Mutating a nanobody against a ChrR-like cupin domain

The target was a ChrR-like cupin domain-containing protein from Pseudomonadota.

Target sequence: MTKYVMKNEREFKDDSAVGHAIPRAVLYDGMGFQTSVVRMYKGQDLGMHRHDSWVQVFVLSGRLHCSIEDRECGPGDYYCVEPGDEHREIGLEDNTDILLIKALPNIQYQVEPQPV

Starting nanobody: QVQLQESGGGLVQAGGSLRLSCAASGRTDSISLMGWFRQAPGKEREFVATVIYDDDSTVYADFVKGRFTLSRDNAKNMVYLQMNSLKPEDTAVYYCGADTEDDPGLRVSDLAYWGQGTQVTVSS

Modelled complex:
């Protein structure tokens, strides 16, 4: 079944468990993947951290700095972070939107049996 | 596997105090954060206070405004929430939550471990 979340239908929520204001609009969550748009602000420093999942980042607007190879990323740029790799992002502009894809390492696909 | 158990909830008059306790058991050496969250009827579970184990820092929701204090006893794997100057709008089920990731973008809905909850009711 085709699913759409048009740009004007994004629902940014800030339900942080750690008190940070990192607005996030979930586009898809299922099958071992989560896809969302995360909005950063200028000067926002996420601090050195790591994930248990594979994380892919595609910059939609704005600009950020990533500690991996000390790179700045703008619209159209991509990077990924392997599970356990430490990294730090800093927002360089307000309304820095990134497409964030999180995937469990060693994903095991569970496909429902199809009717014959 | 981490198990969390809350206690200390109850009925209290406005302006009163309660102290919530959360005991962690199991693989507690893997915990990187632990905290308190609450859910009022018909509302989503919301952040109240969290301690980050790496640097022992505490973060509070804005509505706390100095009324609540989070503390921990690492030797006993206990986290406490001292709640003072309670208001009727603080009425909710209070949950202990924990996770093993060191992730600044961690959401309430993504926490790996939850307790069963303890009811706090503040009457006027």
């Amino acid at each position: 079944m085709t699913k759409y979340v048009m740009k004007n239908e994004r629902e940014f929520k800030d339900d942080s468990a750690v008190g940070h204001a990192i607005p996030r609009a979930v586009l898809y969550d299922g099958m071992g993947f989560q896809t969302s748009v995360v909005r950063m602000y200028k000067g926002q420093d996420l601090g050195m951290h790591r994930h248990d999942s594979w994380v892919q980042v595609f910059v939609l607007s704005g600009r950020l700095h990533c500690s991996i190879e000390d790179r700045e990323c703008g619209p159209g740029d991509y990077y990924c972070v392997e599970p356990g790799d430490e990294h730090r992002e800093i927002g360089l502009e307000d309304n820095t939107d990134i497409l964030l894809i999180k995937a469990l390492p060693n994903i095991q696909y569970q496909v429902e049996p199809q009717p014959v | 596997q981490v198990q969390l158990q809350e206690s200390g909830g109850g009925l209290v008059q406005a302006g009163g105090s309660l102290r919530l306790s959360c005991a962690a058991s199991g693989r507690t050496d893997s915990i990187s954060l632990m905290g308190w969250f609450r859910q009022a009827p018909g509302k989503e579970r919301e952040f109240v206070a969290t301690v980050i184990y790496d640097d022992d820092s505490t973060v509070y929701a804005d509505f706390v405004k100095g009324r609540f204090t989070l503390s921990r006893d690492n030797a006993k794997n206990m986290v406490y929430l001292q709640m003072n100057s309670l208001k009727p709008e603080d009425t909710a089920v209070y949950y202990c939550g924990a996770d093993t990731e060191d992730d600044p973008g961690l959401r309430v809905s993504d926490l790996a471990y939850w307790g069963q909850g303890t009811q706090v009711t503040v009457s006027s």

The site comprised the target's Asp15–Gly19 loop, Arg24 and Lys102 on strands, and loop residues from Leu46 to Asp52. The 124-residue binder met it through CDR3, CDR2 and the framework. Both chains were numbered sequentially, without an antibody scheme. All structures and binding effects came from evaluating computer-generated interfaces, and none was measured. Each mutant was compared with the parent, the best design so far.

1. With P104M+R107K in CDR3, binding was expected to decrease relative to the parent. Binder Pro104 had rested against target Leu46 and His49, and Arg107 against target Asp15 and Arg24. The mutant could not be placed reliably, so its contacts were unknown. Losing proline's rigid ring may have loosened the loop.

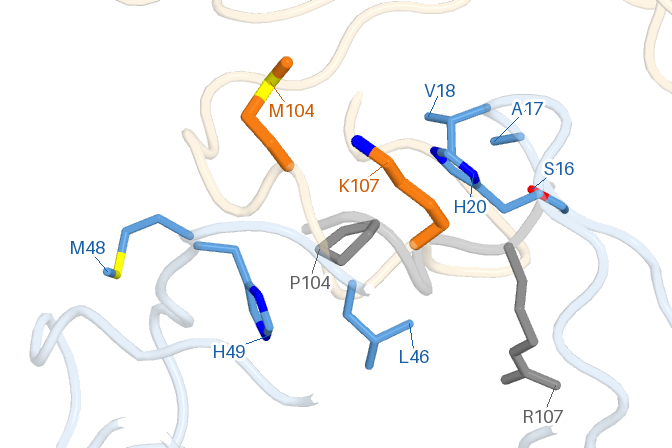
P104M+R107K overlaid on the parent's pose near target Ala17, Leu46 and His49, with old side chains gray, new ones orange and target residues blue. Dashes in these pictures mark polar contacts in a single prediction; the text goes by what most predictions agree on, which may be fewer bonds.

2. P104L+D110N yielded a binder predicted to grip the target less firmly than the parent. Leucine kept position 104 nonpolar, while asparagine removed the charge of binder Asp110, which had grazed target Arg24 and Gln34. No dependable binding mode emerged, and neither mutation could be singled out.

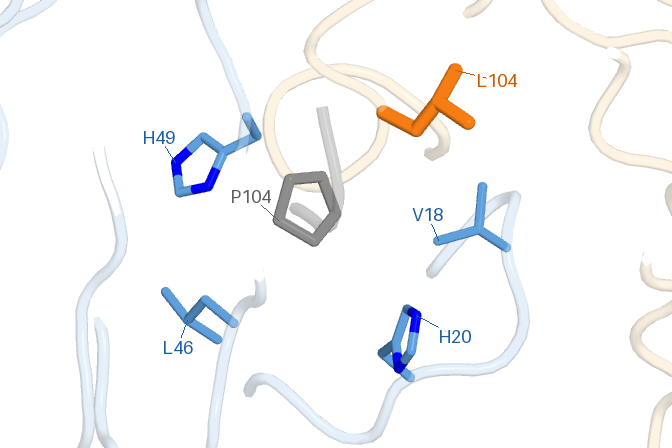
P104L overlaid on the parent's pose near target Leu46 and His49.

3. The CDR3 mutant G105N+S109D+L111P was modelled as a worse binder than the parent. Binder Gly105 and Ser109 had only skimmed the target, whereas Leu111 had lain against target Ala17. The complex was too uncertain to read, but proline may have distorted the backbone, and Asp109 may have repelled target Asp15.

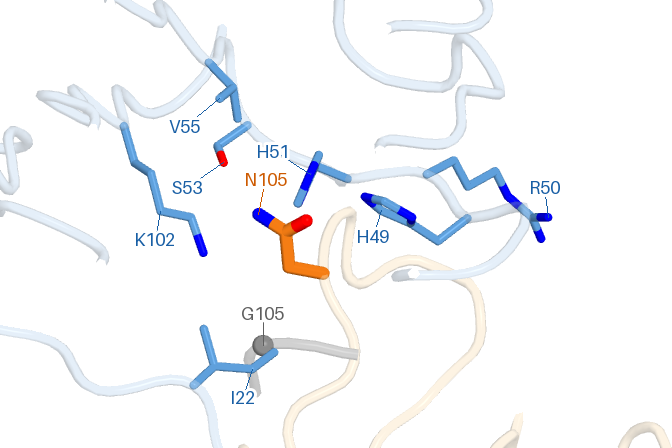
G105N overlaid on the parent's pose near target Ile22, His49 and Lys102.

4. With E101R+D102K+P104S+L106A, predicted binding fell below the parent's. Binder Glu101 had hydrogen-bonded to the backbone of target Asp52, Asp102 to that of Arg50, and Leu106 to that of Ala17. Reversing charges and trimming nonpolar side chains together left no credible pose and no identifiable cause.

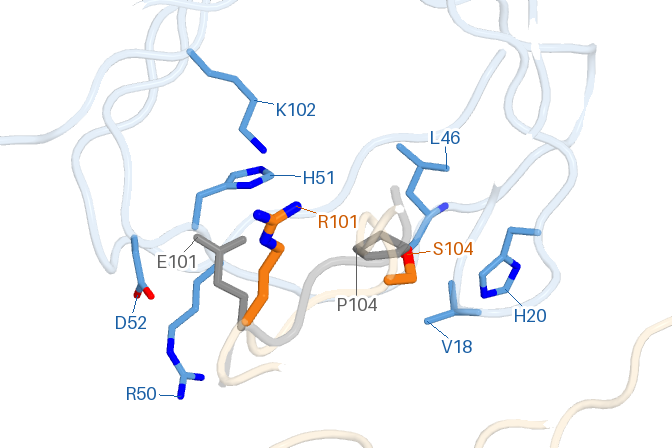
E101R+P104S overlaid on the parent's pose near target Leu46, Arg50 and Asp52.

5. R107Y+S109A gave a firmer predicted grip than the parent. Binder Arg107 had sat near the like charge of target Arg24. Tyrosine still lay against target Asp15 and Arg24, without that repulsion, and added a hydrogen bond to the backbone of target Ile22. Binder Ala109 stayed peripheral, while Asp102 gained a salt bridge to target Arg50. Tyrosine seemed the likelier contributor, though it was not tested alone. This mutant became the parent.

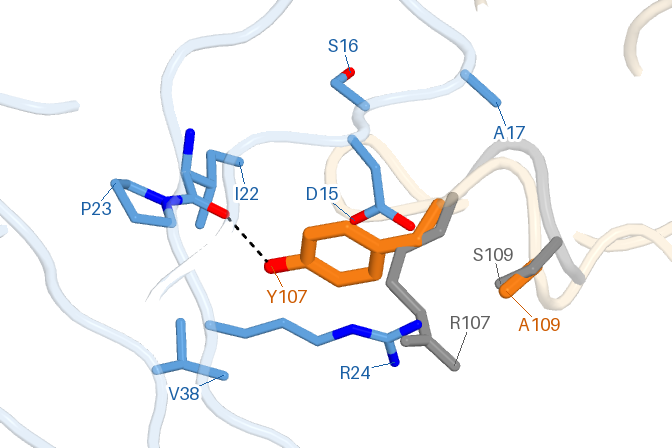
R107Y+S109A beside target Asp15, Ile22 and Arg24.

6. L106F+Y107F was computed to be a poorer binder than the parent. Binder Phe106 kept the backbone bond to target Ala17 and reached Val18. Phe107 retained ring packing but, lacking a hydroxyl, lost the hydrogen bond to target Ile22. Binder Asp102 also released target Arg50. These losses apparently outweighed new links from binder Ala109 to target Asp15 and from Asp110 to target Lys102.

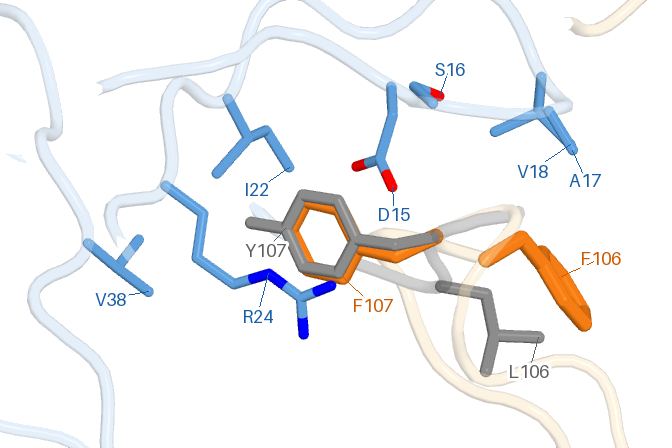
L106F+Y107F beside target Ala17, Val18, Ile22 and Arg24.

7. With L33D+I52V+L106V+L111A, binding was expected to drop far below the parent's. Binder Leu33 in CDR1 and Ile52 in CDR2 had bordered target Val18, while Leu106 and Leu111 had met target Ala17. No trustworthy pose remained. Smaller or charged side chains plausibly left this nonpolar patch poorly covered.

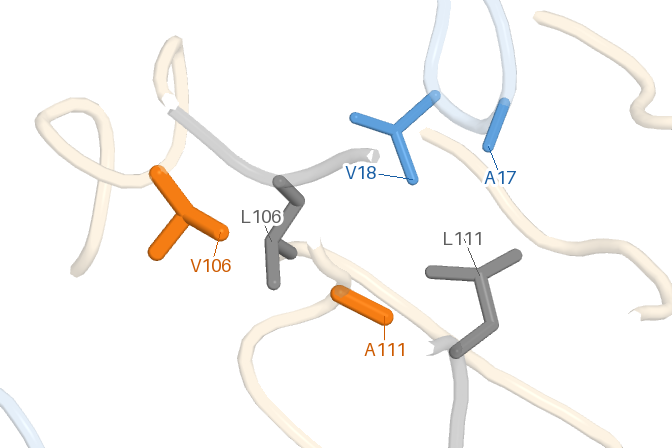
L106V+L111A beside target Ala17 and Val18.

8. D103E+P104F+V108P produced a much weaker predicted grip than the parent. Binder Asp103 had engaged target His51 and Lys102, and Val108 had paired with the backbone of target Asp15. The mutant's placement was unresolved. Proline cannot donate a backbone hydrogen bond, and phenylalanine may have crowded Pro104's former site.

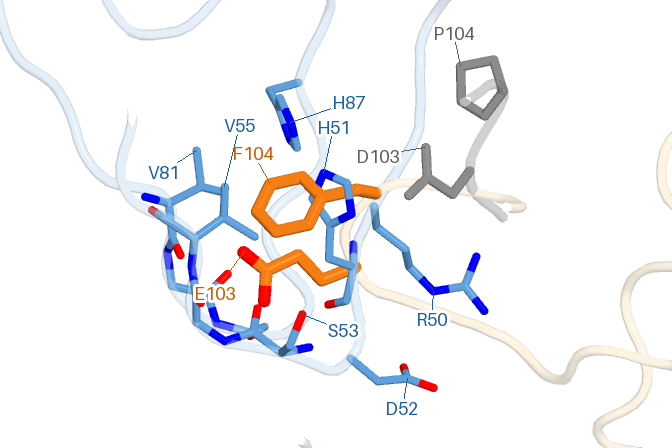
D103E+P104F overlaid on the parent's pose near target Arg50, His51 and Asp52.

9. E101P+D110E was modelled as a far worse binder than the parent. Binder Glu101 had bonded to the backbone of target Asp52, and Asp110 now had a salt bridge to target Arg24 and a hydrogen bond to Gln34. With no reliable pose, backbone strain from proline and excess reach from glutamate both remained possible explanations.

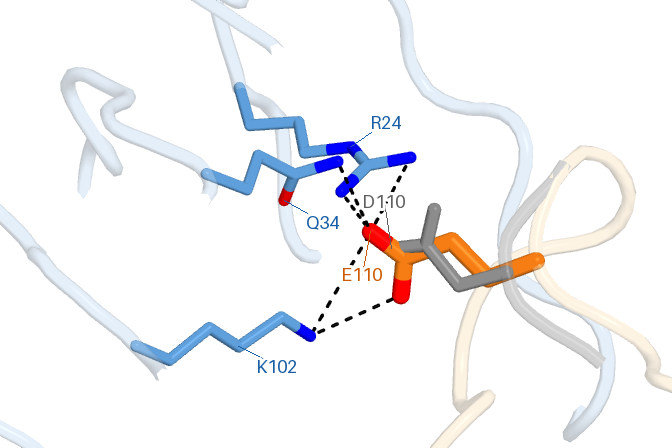
D110E beside target Arg24, Gln34 and Lys102.

10. With D103N+G105L+V108I, binding was expected to increase over the parent's. Binder Asn103 gave up aspartate's bonds to target His51 and Lys102, and Ile52 slipped off target Val18. However, Leu105 settled against target Ile22, which glycine had only brushed. Ile108 kept the backbone bond to target Asp15 and packed against it as well as Ala17. Added nonpolar contact probably outweighed the losses, and all three mutations were carried forward.

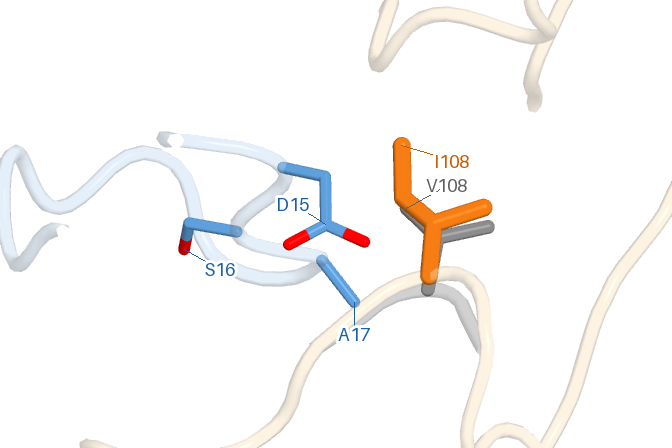
V108I beside target Asp15, Ser16 and Ala17.

11. Y107R+I108V loosened the predicted grip relative to the parent. Binder Arg107 formed a salt bridge with target Asp29, but lost tyrosine's bond to target Ile22 and again faced the positive Arg24. Val108 no longer packed against target Asp15. Gains elsewhere, including a salt bridge from binder Glu101 to target Lys102, apparently did not compensate.

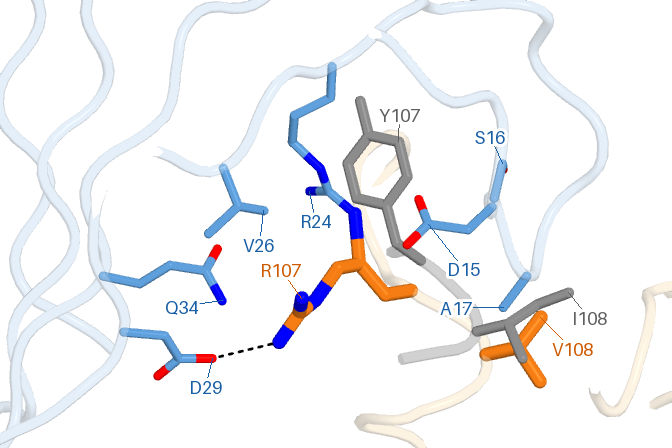
Y107R+I108V beside target Asp15, Arg24 and Asp29.

12. L33I+D110Q was predicted to be a weaker binder than the parent. Binder residue 33 remained at the fringe of target Val18. Gln110 kept the hydrogen bond to target Gln34 but lost aspartate's salt bridges to Arg24 and Lys102. That probably cost more than was gained by escaping repulsion from target Asp29 or by binder Glu101 pairing with target Lys102.

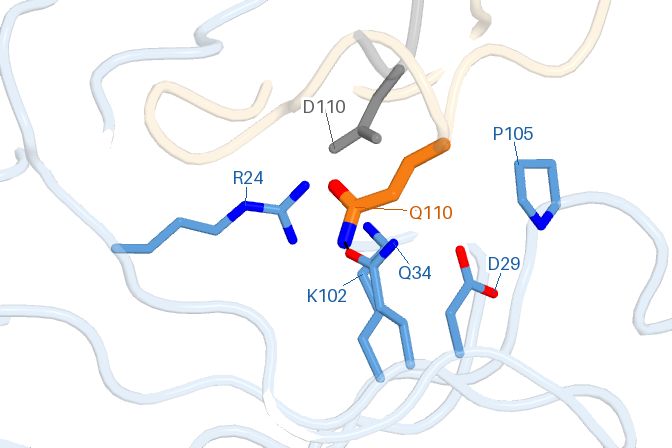
D110Q beside target Arg24, Asp29, Gln34 and Lys102.

13. With the reversions N103D+Y107R+I108V+A109S, computed binding decreased relative to the parent. Binder Asp103 regained its salt bridge to target Lys102, and Arg107 paired with target Asp29. Yet the hydrogen bond to target Ile22 disappeared, and binder Asp110 let go of target Arg24 and Gln34. Only Leu105 distinguished this mutant from the start, so it could not alone account for the parent's predicted strength.

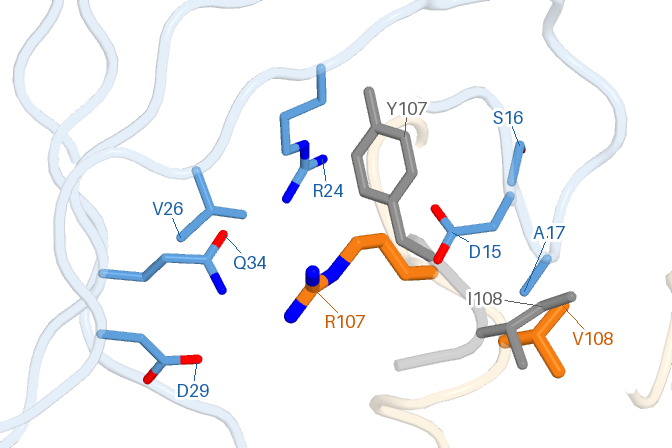
Y107R+I108V beside target Asp15, Arg24, Asp29 and Gln34.

14. I52D+D56G+D102I+A112L yielded a binder predicted to hold the target more firmly than the parent. Binder Asp102 had by now only grazed target His49 and Arg50, whereas isoleucine lay against the nonpolar target Val18. Binder Leu106 also reached that valine, Asn103 met target His49, and Ile108 met target Ser16. The new residues at binder positions 52, 56 and 112 made no lasting contact, although indirect effects remained possible. All four mutations entered the parent.

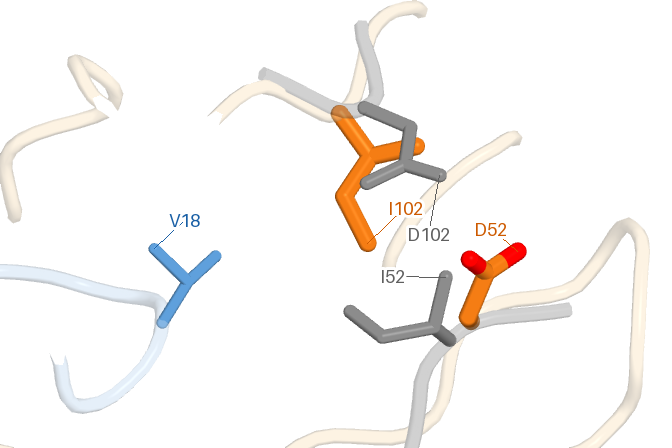
I52D+D102I beside target Val18.

15. Y107G+I108V was computed to be a much poorer binder than the parent. Glycine surrendered tyrosine's packing on target Asp15 and Arg24 and its bond to Ile22. Binder Val108 held the backbone bond to target Asp15 but lost isoleucine's packing along Asp15–Ala17, and binder Leu111 left target Ala17. Too little side chain seemed to remain to cover this surface.

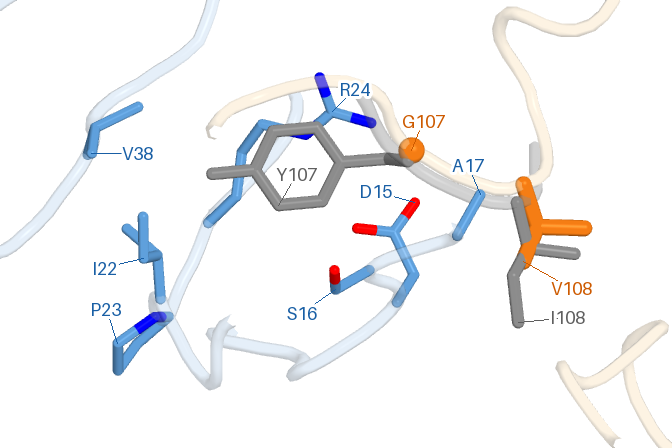
Y107G+I108V beside target Asp15, Ala17, Ile22 and Arg24.

16. With D54S+Y107R+I108V, binding was expected to fall sharply from the parent's. Binder residue 54 in CDR2 stayed clear of the target. Arg107 formed a salt bridge with target Asp15, again facing Arg24 and forfeiting the Ile22 bond, while Val108 covered less of the loop. Binder Phe47 and Ile102 left target Val18, and Glu44 lost its salt bridge to target Lys13. A few new contacts apparently could not offset this wider loosening.

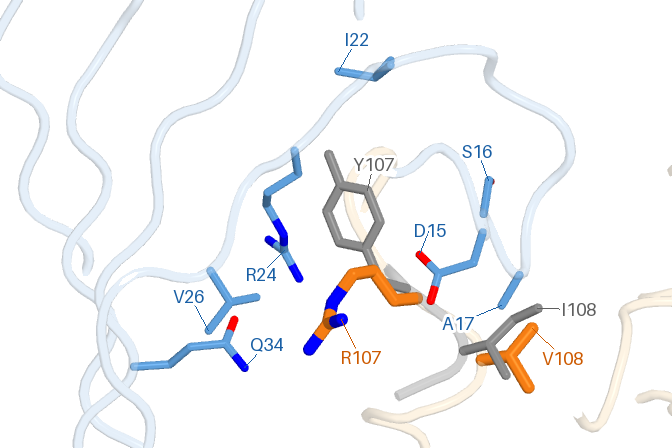
Y107R+I108V beside target Asp15, Ile22 and Arg24.

17. E101Y+P104I+L105Q+L111Y left a far weaker predicted grip than the parent. The replaced binder residues had met target Asp52, Leu46 and His49, Ile22, and Ala17, respectively. No convincing complex formed in the model. Polar glutamine beside target Ile22 and bulky tyrosine beside Ala17 were plausible mismatches, but none was isolated.

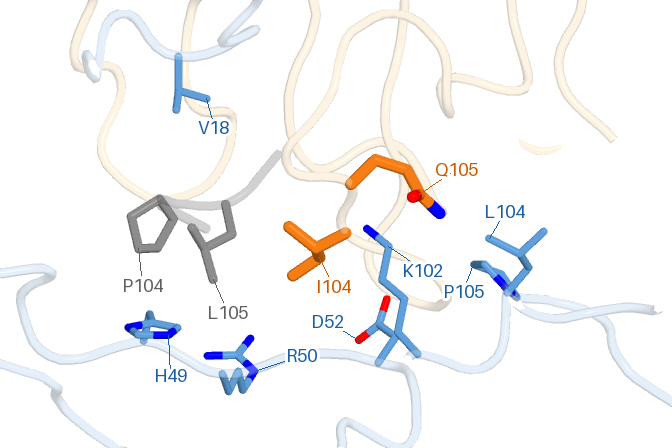
P104I+L105Q overlaid on the parent's pose near target Val18, His49 and Lys102.

Mutant 14 was the best overall, predicted to bind far better than the start, with moderate confidence in its interface. It carried I52D+D56G+D102I+D103N+G105L+R107Y+V108I+S109A+A112L.

Final sequence: QVQLQESGGGLVQAGGSLRLSCAASGRTDSISLMGWFRQAPGKEREFVATVDYDDGSTVYADFVKGRFTLSRDNAKNMVYLQMNSLKPEDTAVYYCGADTEINPLLYIADLLYWGQGTQVTVSS

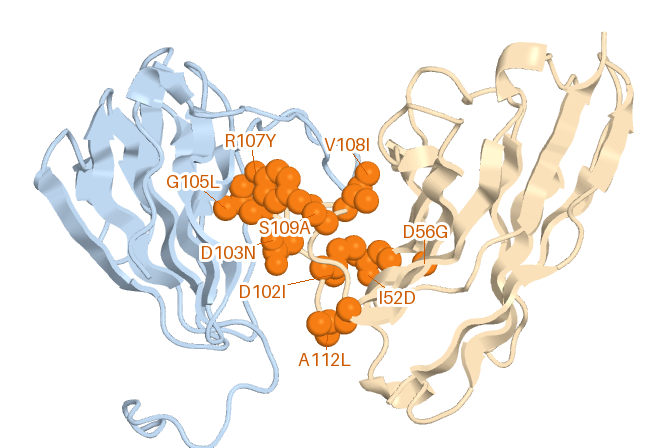
The final complex, with the target pale blue, the binder pale orange and side chains differing from the start as orange spheres.

The predictions favored nonpolar cover for target Ala17 and Val18, supplied by framework Phe37 and Phe47 and CDR3 Ile102, Leu106, Ile108 and Leu111. Binder Thr50, Leu106 and Ile108 also hydrogen-bonded to that loop's backbone. Further preferences were leucine at binder position 105 against target Ile22, tyrosine at 107 to lie on target Arg24 and bond to Ile22, and aspartate at 110 for target Arg24 and Gln34.

The models disfavored arginine at 107 relative to tyrosine, even when it made a salt bridge, along with smaller residues at 106–108 and new prolines in CDR3. Every mutant replacing binder Glu101, Pro104 or Leu111 lost a reliable pose, which argued for keeping them. Because mutations always came in groups, each single-position preference remained an inference.